The target is a NIPSNAP family protein from Microbacterium.

Target sequence: MITCVVTYTIDPARIEAFEAFARAWMDLVDRHGGIHHGYFLPSEGASDEALALFTFPSLADYEVYRTRFGVDPEFIAADRIRDESGCVLRYERTFMRPLLPSDL

Starting binder sequence: QFLSNSSSSSSSSSSSSADREERREMKELLRFLMRYVLTMIEFYEAIRRSGGGSDEIDAILRRLRRDFRYLQSQYADLFPPP

Backbone model:
């Protein structure tokens, strides 16, 4: 199991676009061999920080998932929400080994 | 400028308005090229299914499929993590 950890700097004026992107993308990850653990949005503290966590069985499975981005209409549509709005200003992506309370 | 923002195991990026537009244009170009290559693959596959196959058709298909996989990789490298 490998968890993709993505931290974002978002434009707070475009939070609704970021939320629309996130809702679409969580569904896509779940349907394409991953487990999405959710997007975590600003509440108290910085107004422009967000986090996403999702897990694949391996980096090989993650790479298969990535091959769909340019050809699958649903991935293309979801990506356009992010790109056209400019809601994401910066990101960092790290792969980590999950250690979860409910690991099987 | 663009290529420095991609990596296999850890990546980070900051995005200006100009950088986003350049990335969007390259993504659109890559999608167009992938669609074109898929159309060519479908064309030669149809020839092969109809009994018109040959070593030359097979070689063309191998090249087209290799080119398609290359384009997919280039597209994915331009894709910010969702």
């Amino acid at each position: 199991m490998i968890t993709c950890v993505v931290t974002y700097t978002i434009d707070p004026a475009r939070i609704e676009a970021f939320e629309a992107f996130a809702r679409a993308w969580m569904d896509l990850v779940d349907r394409h061999g991953g487990i999405h653990h959710g997007y975590f949005l600003p509440s108290e503290g910085a107004s422009d920080e967000a986090l996403a966590l999702f897990t694949f069985p391996s980096l090989a499975d993650y790479e298969v998932y990535r091959t769909r981005f340019g050809v699958d209409p649903e991935f293309i549509a979801a990506d356009r929400i992010r790109d056209e709005s400019g809601c994401v200003l910066r990101y960092e992506r790290t792969f980590m080994r999950p250690l979860l309370p409910s690991d099987l | 400028q663009f290529l420095s923002n991609s990596s296999s195991s850890s990546s980070s990026s900051s995005s200006s308005s100009a950088d986003r537009e350049e990335r969007r244009e390259m993504k659109e170009l890559l999608r167009f090229l992938m669609r074109y290559v898929l159309t060519m693959i479908e064309f030669y596959e149809a020839i092969r299914r109809s009994g018109g196959g040959s070593d030359e058709i097979d070689a063309i298909l191998r090249r087209l499929r290799r080119d398609f996989r290359y384009l997919q990789s280039q597209y994915a490298d331009l894709f910010p993590p969702p």

All structures and binding outcomes here are computational predictions, not assay results.

Trial 1. What is your best estimate: do the binder mutations S14A and Y75Q strengthen, weaken or preserve binding?

Result: They weaken it, by this estimate, and the starting design remains the parent. In the parent, Ser14 of the binder's N-terminal loop only grazes target Leu89, while Tyr75 in helix 2 rests on target Phe69 and Gly70. Losing that aromatic packing is a plausible cause, but the variant has no reliable pose to check.

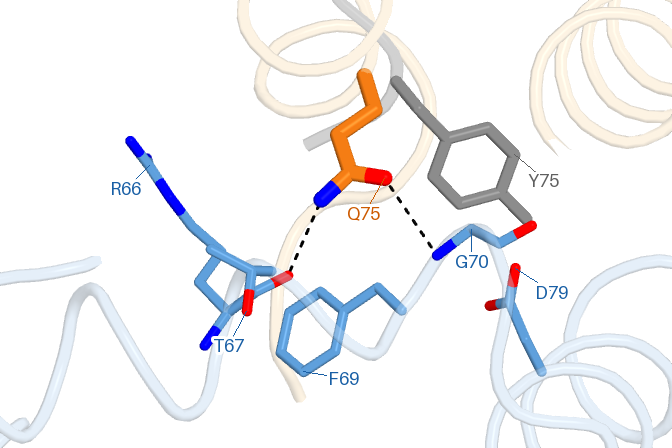
Y75Q near target Phe69 and Gly70, with the old side chain gray, the new one orange and target residues blue. Throughout, dashed lines are the polar contacts of just the one model drawn; some don't hold up in repeat predictions, and the text doesn't count them.

Trial 2. Is the S15E/F79T variant predicted to bind less well than the parent?

Result: No, it is predicted to bind better, and becomes the parent. In the binder's C-terminal tail, Phe79 lay against target Trp25, Phe69 and Asp79; the smaller Thr79 keeps only Phe69. Glu15, like the serine, just brushes target Leu89. Binder Arg20 gains a hydrogen bond to the target's Asp83 backbone, but the contacts do not clearly explain the improvement.

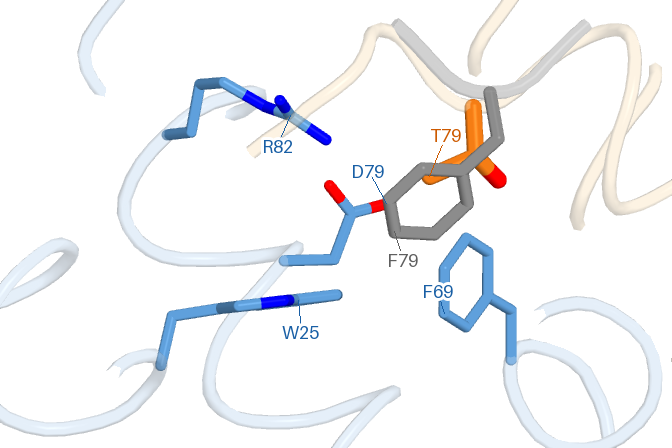
F79T with target Trp25, Phe69, Asp79 and Arg82.

Trial 3. Is P80A a gain, a loss or neutral for predicted binding?

Result: A gain, and it is carried forward. Pro80 packed against target Arg82 and Tyr91 and made a backbone hydrogen bond to Arg82; Ala80 keeps only the Arg82 packing. Binder Leu78 now bonds to that arginine and Thr79 reaches target Trp25, though binder Pro82 loses its bonds to target Tyr8 and Tyr39. Removing proline's ring probably frees the tail to settle differently.

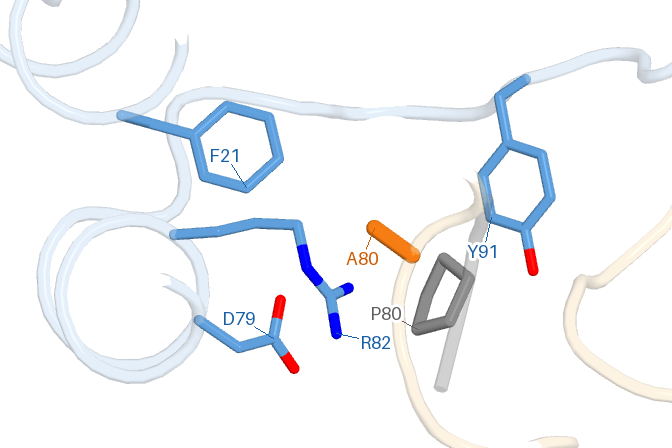
P80A with target Phe21, Asp79, Arg82 and Tyr91.

Trial 4. Suppose M40E, Q72A and P81G are introduced. What happens to predicted binding?

Result: It likely improves, and all three join the parent. Gly81 trades proline's packing on target Val6, Tyr91 and Arg93, and its bond to Tyr8, for a backbone hydrogen bond to Arg93. Ala72 in helix 2 still touches target Thr67 but loses glutamine's hydrogen bond. Position 40 in helix 1 has no lasting contact either way. A more flexible tail may help, though no mutation is tested alone.

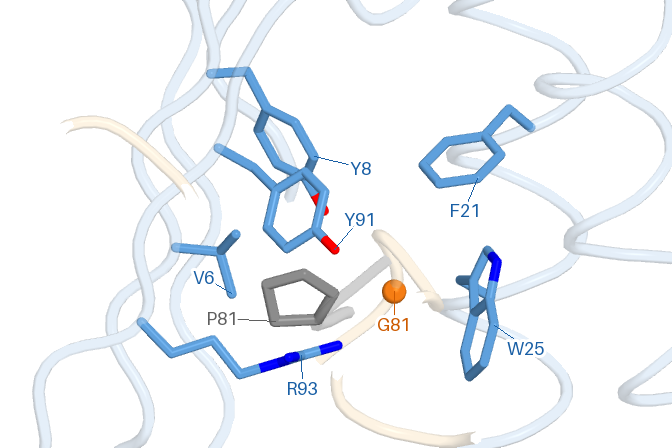
P81G with target Val6, Tyr8, Tyr91 and Arg93.

Trial 5. Briefly: L38Y, A76D, G81W and predicted binding?

Result: They impair it greatly and are dropped. In the parent, helix 1's Leu38 touches target Val71, helix 2's Ala76 sits against target Arg66 and Phe69, and Gly81 bonds to target Arg93. All three replacements are larger and might crowd these sites, but no dependable pose emerges.

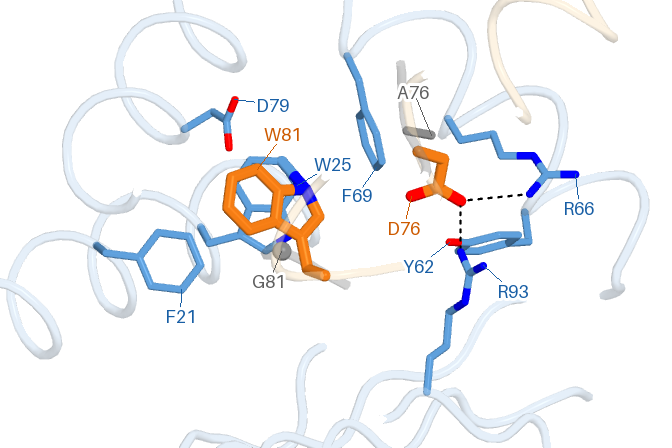
A76D and G81W with target Trp25, Arg66, Phe69 and Arg93.

Trial 6. By your best estimate, do N5R and S6A strengthen, weaken or preserve binding?

Result: They preserve it, by this estimate, and the parent stays. Neither of these loop positions holds the target steadily in the parent. Arg5 still does not, and Ala6 only skims target Glu63 and Arg66, consistent with little change.

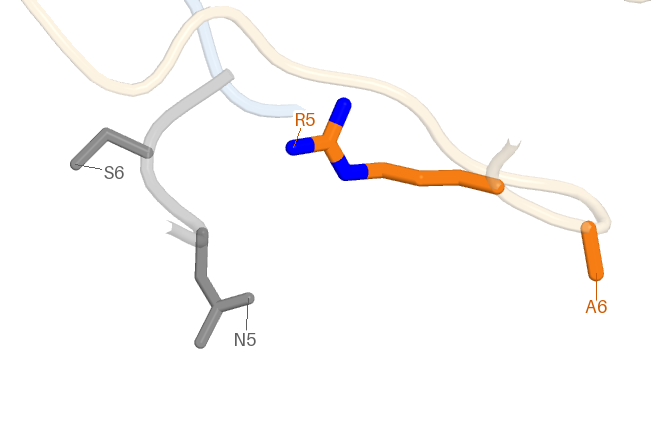
S6A and N5R, with the old binder laid onto the new pose and no target residue near enough to draw.

Trial 7. Is the N5L/E15L variant expected to bind less well than the parent?

Result: Yes, less well in the model, so it is set aside. Position 5 remains without steady contact, and Leu15 loses glutamate's faint touch on target Arg82, Val88 and Leu89. Binder Arg20 and Thr79 also lose hydrogen bonds to target Asp83 and Tyr91, respectively. Greasy residues in this polar loop may shift the pose.

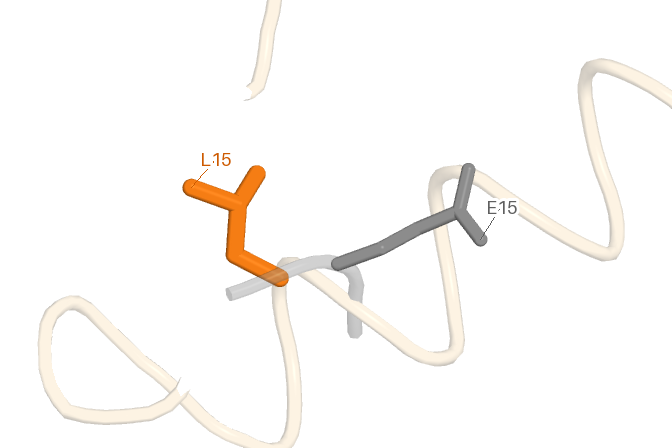
E15L, with the old binder laid onto the new pose and no target residue near enough to draw.

Trial 8. Would you label S6N/A76G/T79I a predicted gain, loss or neutral change?

Result: A loss, and the parent stands. Ile79 adds packing on target Trp25 but lacks threonine's backbone hydrogen bonds to target Tyr91 and Arg93. Gly76 retains only slight contact with target Arg66 and Phe69, and glycine tends to destabilize helices. Either could be responsible; Asn6, like the serine, makes no steady contact.

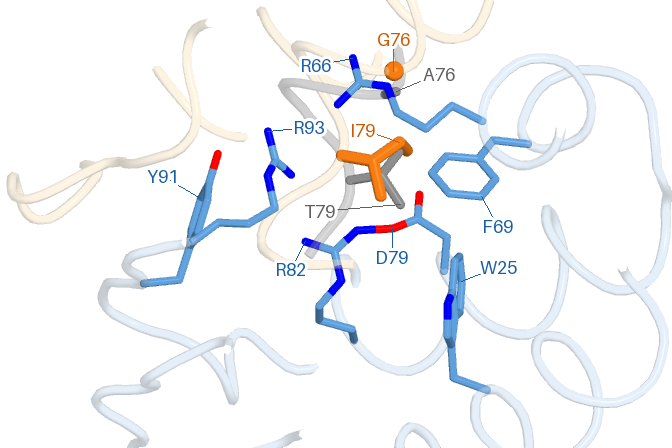
T79I and A76G with target Trp25, Arg66, Phe69, Tyr91 and Arg93.

Trial 9. Suppose the binder receives S6Y, A76Q and A80E. How does predicted binding respond?

Result: It probably weakens a great deal, and the variant is discarded. Gln76 adds hydrogen bonds to target Arg66 but leaves Phe69. Glu80 forms a salt bridge with target Arg82 but loses alanine's backbone bond to Tyr8. Tyr6 stays unengaged. Binder Asp77 loses its links to target Arg66 and Tyr91, suggesting that the longer side chains displace existing interactions.

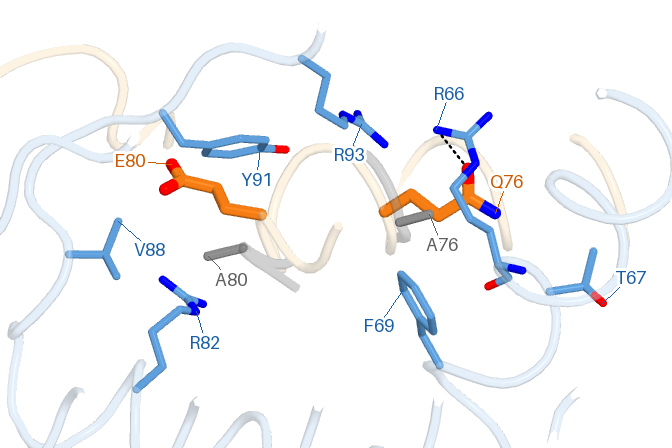
A80E and A76Q with target Arg66, Phe69, Arg82 and Tyr91.

Trial 10. In short: S14R, R24I, T39D and predicted binding?

Result: They improve it, giving a new parent. Ser14 only grazed target Leu89 and Arg90, whereas Arg14 packs against Leu89, presumably through its long hydrocarbon stem. In helix 1, Ile24 rests on target Asp83, where arginine had no steady contact; position 39 stays unengaged. The added packing may explain the gain, but the credit cannot be divided.

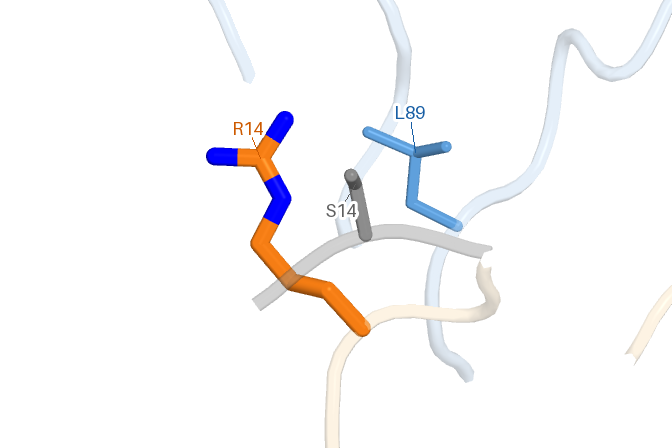
S14R with target Leu89.

Trial 11. Would you estimate that K27Y, L38H and P82E strengthen, weaken or preserve binding?

Result: They weaken it greatly, by this estimate, and are not kept. In helix 1, Tyr27 replaces lysine's salt bridges to target Asp79 and Asp83 with a hydrogen bond to Arg82, and His38 loses leucine's contact with target Val71. Glu82 keeps proline's packing on target Trp25 and Phe54 while adding hydrogen bonds and a salt bridge to Arg93. These may not repay the helix 1 losses or the cost of placing a charge among aromatic rings.

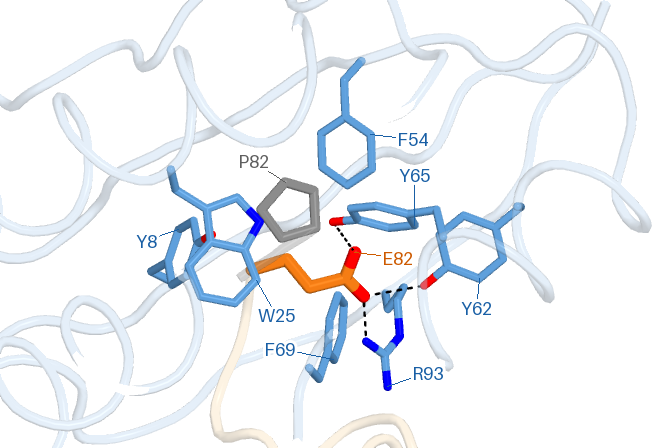
P82E with target Trp25, Phe54, Tyr62, Tyr65 and Arg93.

Trial 12. Does the model have S10N/R23E/G81D binding less well than the parent?

Result: Yes, far less well in the prediction, and the parent is retained. Glu23 in helix 1 forfeits arginine's salt bridge to target Asp83. Asp81 loses glycine's bond to target Arg93 and pairs with Arg82, but lies near the like-charged Asp79. Asn10 swaps packing on target Tyr91 and Glu92 for a backbone bond to Arg93, while binder Ser11 and Glu15 lose their backbone pairing with the same strand. Both charge mismatch and loop slippage may contribute.

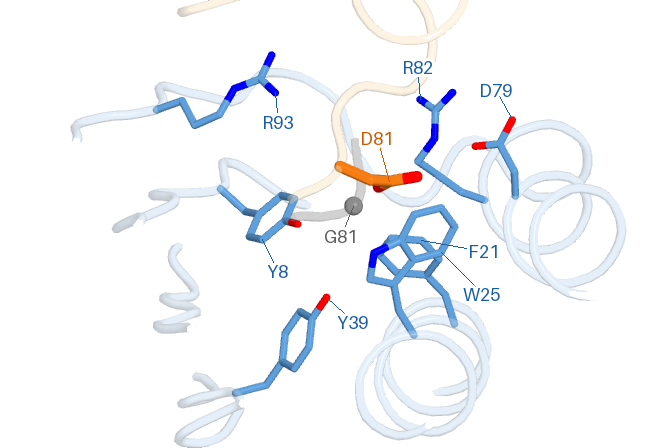
G81D with target Phe21, Asp79, Arg82 and Arg93.

Trial 13. Gain, loss or neutral: what is the prediction for S10I/F68W/T79Y?

Result: A loss, so the parent is unchanged. Tyr79 moves onto target Arg82, Val88 and Tyr91, giving up threonine's hydrogen bonds to Tyr91 and Arg93. Ile10 bonds to the target's Arg93 backbone in place of serine's packing, and binder Ser11 unpairs from target Tyr91. Trp68 in helix 2 touches target Val71 just as phenylalanine did, so the rearranged loop and tail are likelier causes.

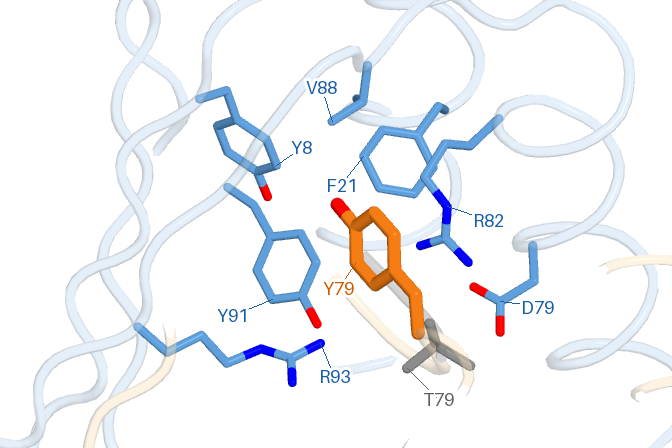
T79Y with target Arg82, Val88, Tyr91 and Arg93.

Trial 14. Suppose A76L is introduced alone. What happens to predicted binding?

Result: It probably weakens, and Ala76 stays. Leucine keeps alanine's contacts with target Arg66 and Phe69 and also reaches Arg93. However, binder Asp77 loses its salt bridge to target Arg66, and Ser11 its pairing with target Tyr91. This site seems to fit a methyl group, with extra bulk disturbing the neighbors.

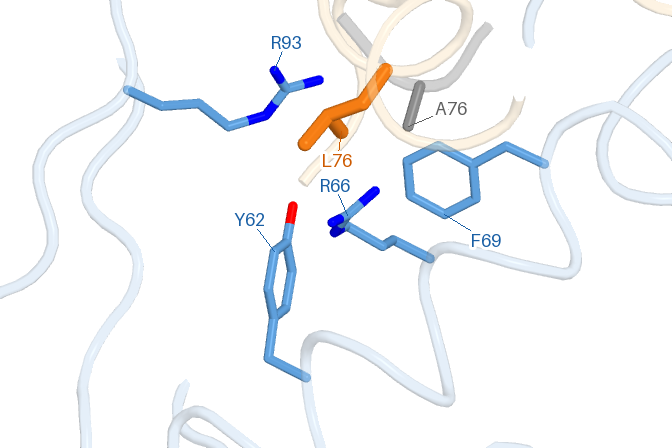
A76L with target Tyr62, Arg66, Phe69 and Arg93.

Trial 15. Briefly: L78I and predicted binding?

Result: It impairs it and is not adopted. Leu78, at the end of helix 2, makes a backbone hydrogen bond to target Arg82; Ile78 has no steady contact. Binder Ala80 picks up a bond to that arginine, but Ser10 and Ser11 lose contacts with the target strand. Isoleucine branches closer to the backbone, which may alter how the tail leaves the helix.

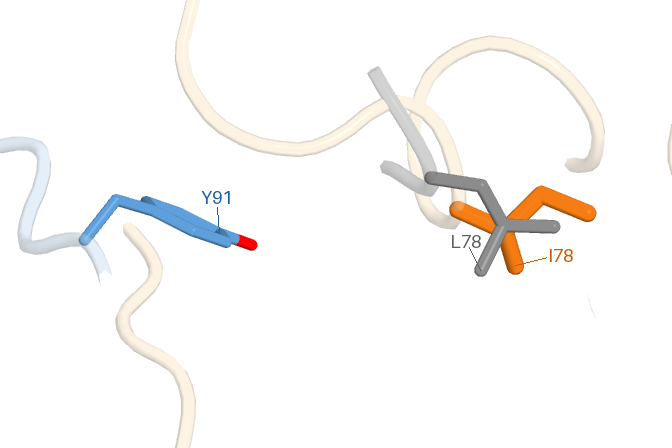
L78I with target Tyr91.

Trial 16. What is your estimate for I24R, T79P and A80P: stronger, weaker or preserved binding?

Result: Much weaker, by this estimate, and the parent remains. Arg24 exchanges packing on target Asp83 for a bond to its backbone. Both prolines make only glancing contact, losing Thr79's hydrogen bonds to target Tyr91 and Arg93 and Ala80's to target Tyr8 and Asp79. Proline restricts the chain and has no backbone NH to donate, a likely handicap here.

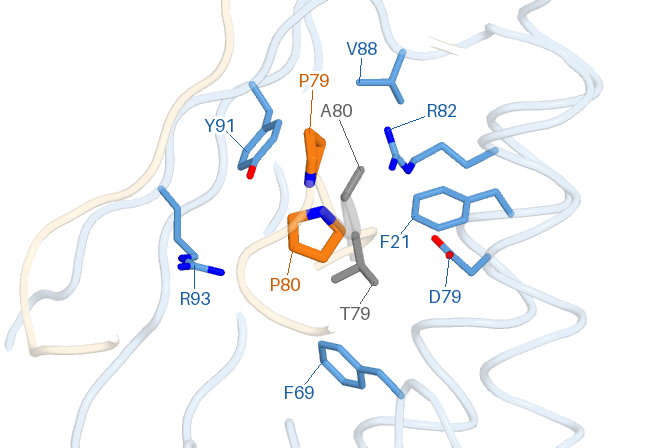
A80P and T79P with target Asp79, Arg82, Tyr91 and Arg93.

Trial 17. Is R23L/K27E/A76R predicted to bind less well than the parent?

Result: Yes, far less well in the model, and it is dropped. With no trustworthy pose, the explanation rests on the parent. There Arg23 forms a salt bridge with target Asp83, and Lys27 with Asp79 and Asp83; the mutations remove one charge and reverse the other. Arg76 would also put a large positive side chain beside target Arg66.

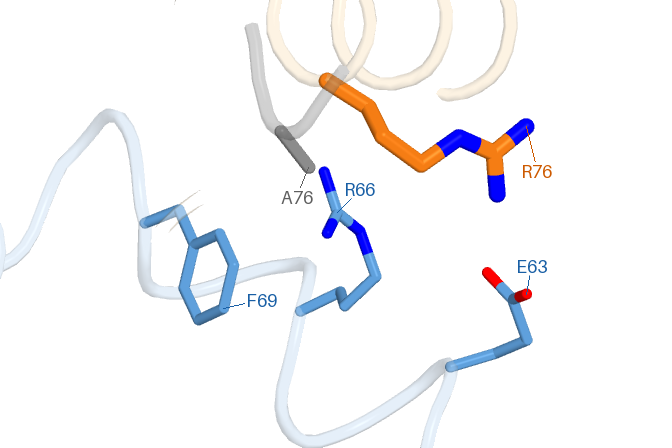
A76R with target Glu63, Arg66 and Phe69.

Trial 18. How would you label S10W/G81F/P82F for predicted binding: gain, loss or neutral?

Result: A loss, so the parent is kept. Phe81 packs on target Tyr8 but loses glycine's bond to Arg93. Phe82 leaves proline's place against target Trp25 and Phe54 and merely brushes Arg82. Trp10 keeps serine's contact with target Tyr91 and adds hydrogen bonds, while backbone pairing with Tyr91 shifts from binder Ser11 to Ser12. The rings may be too bulky for the tail's earlier path.

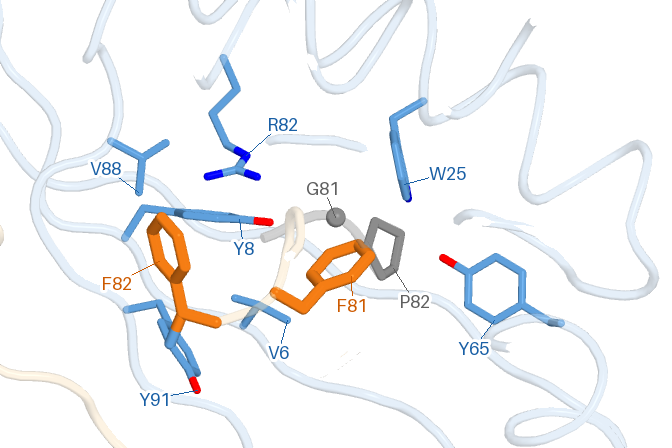
P82F and G81F with target Tyr8, Trp25 and Arg82, the old binder laid onto the new pose.

The best design is the trial 10 variant, carrying S14R, S15E, R24I, T39D, M40E, Q72A, F79T, P80A and P81G. It is predicted to bind far better than the start, with a confidently modelled interface.

Final sequence: QFLSNSSSSSSSSRESSADREERIEMKELLRFLMRYVLDEIEFYEAIRRSGGGSDEIDAILRRLRRDFRYLASQYADLTAGP

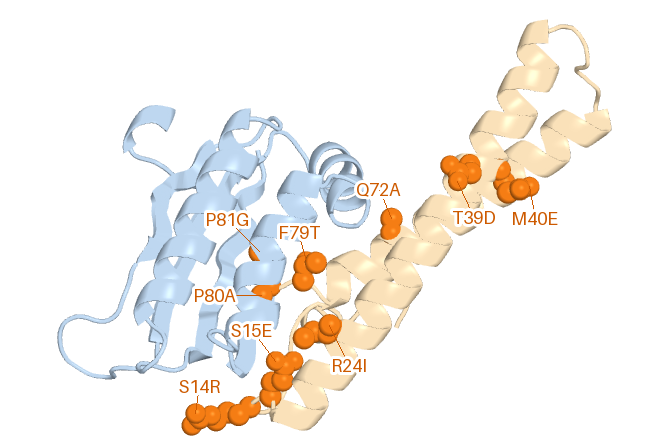
The final complex, with the target pale blue, the binder pale orange and side chains that differ from the start as orange spheres.

Against this target, the predictions favor a binder tail of small residues that bond through their backbone. Thr79, Ala80 and Gly81 engage target Tyr8, Asp79, Tyr91 and Arg93, while Pro82 rests on target Trp25 and Phe54. In helix 2 they favor a small Ala76 against target Arg66 and Phe69, an acidic Asp77 paired with Arg66, Leu78 at the helix end, and an aromatic Tyr75 over target Phe69 and Gly70.

In helix 1 they favor positive Arg23 and Lys27 facing the target's Asp79 and Asp83, with hydrophobic Met34 and Leu38 on target Val71. The binder's N-terminal loop adds backbone pairing from Ser11 and Glu15 to target Tyr91 and Leu89, with Arg14 packed alongside.

The predictions disfavor bulk at binder position 76, isoleucine at 78 and proline at 80, each tested alone. Combined mutations also argue, less directly, against large or acidic residues in the tail and against removing helix 1's salt bridges. New contacts tend not to pay when they displace existing backbone bonds and charge pairs.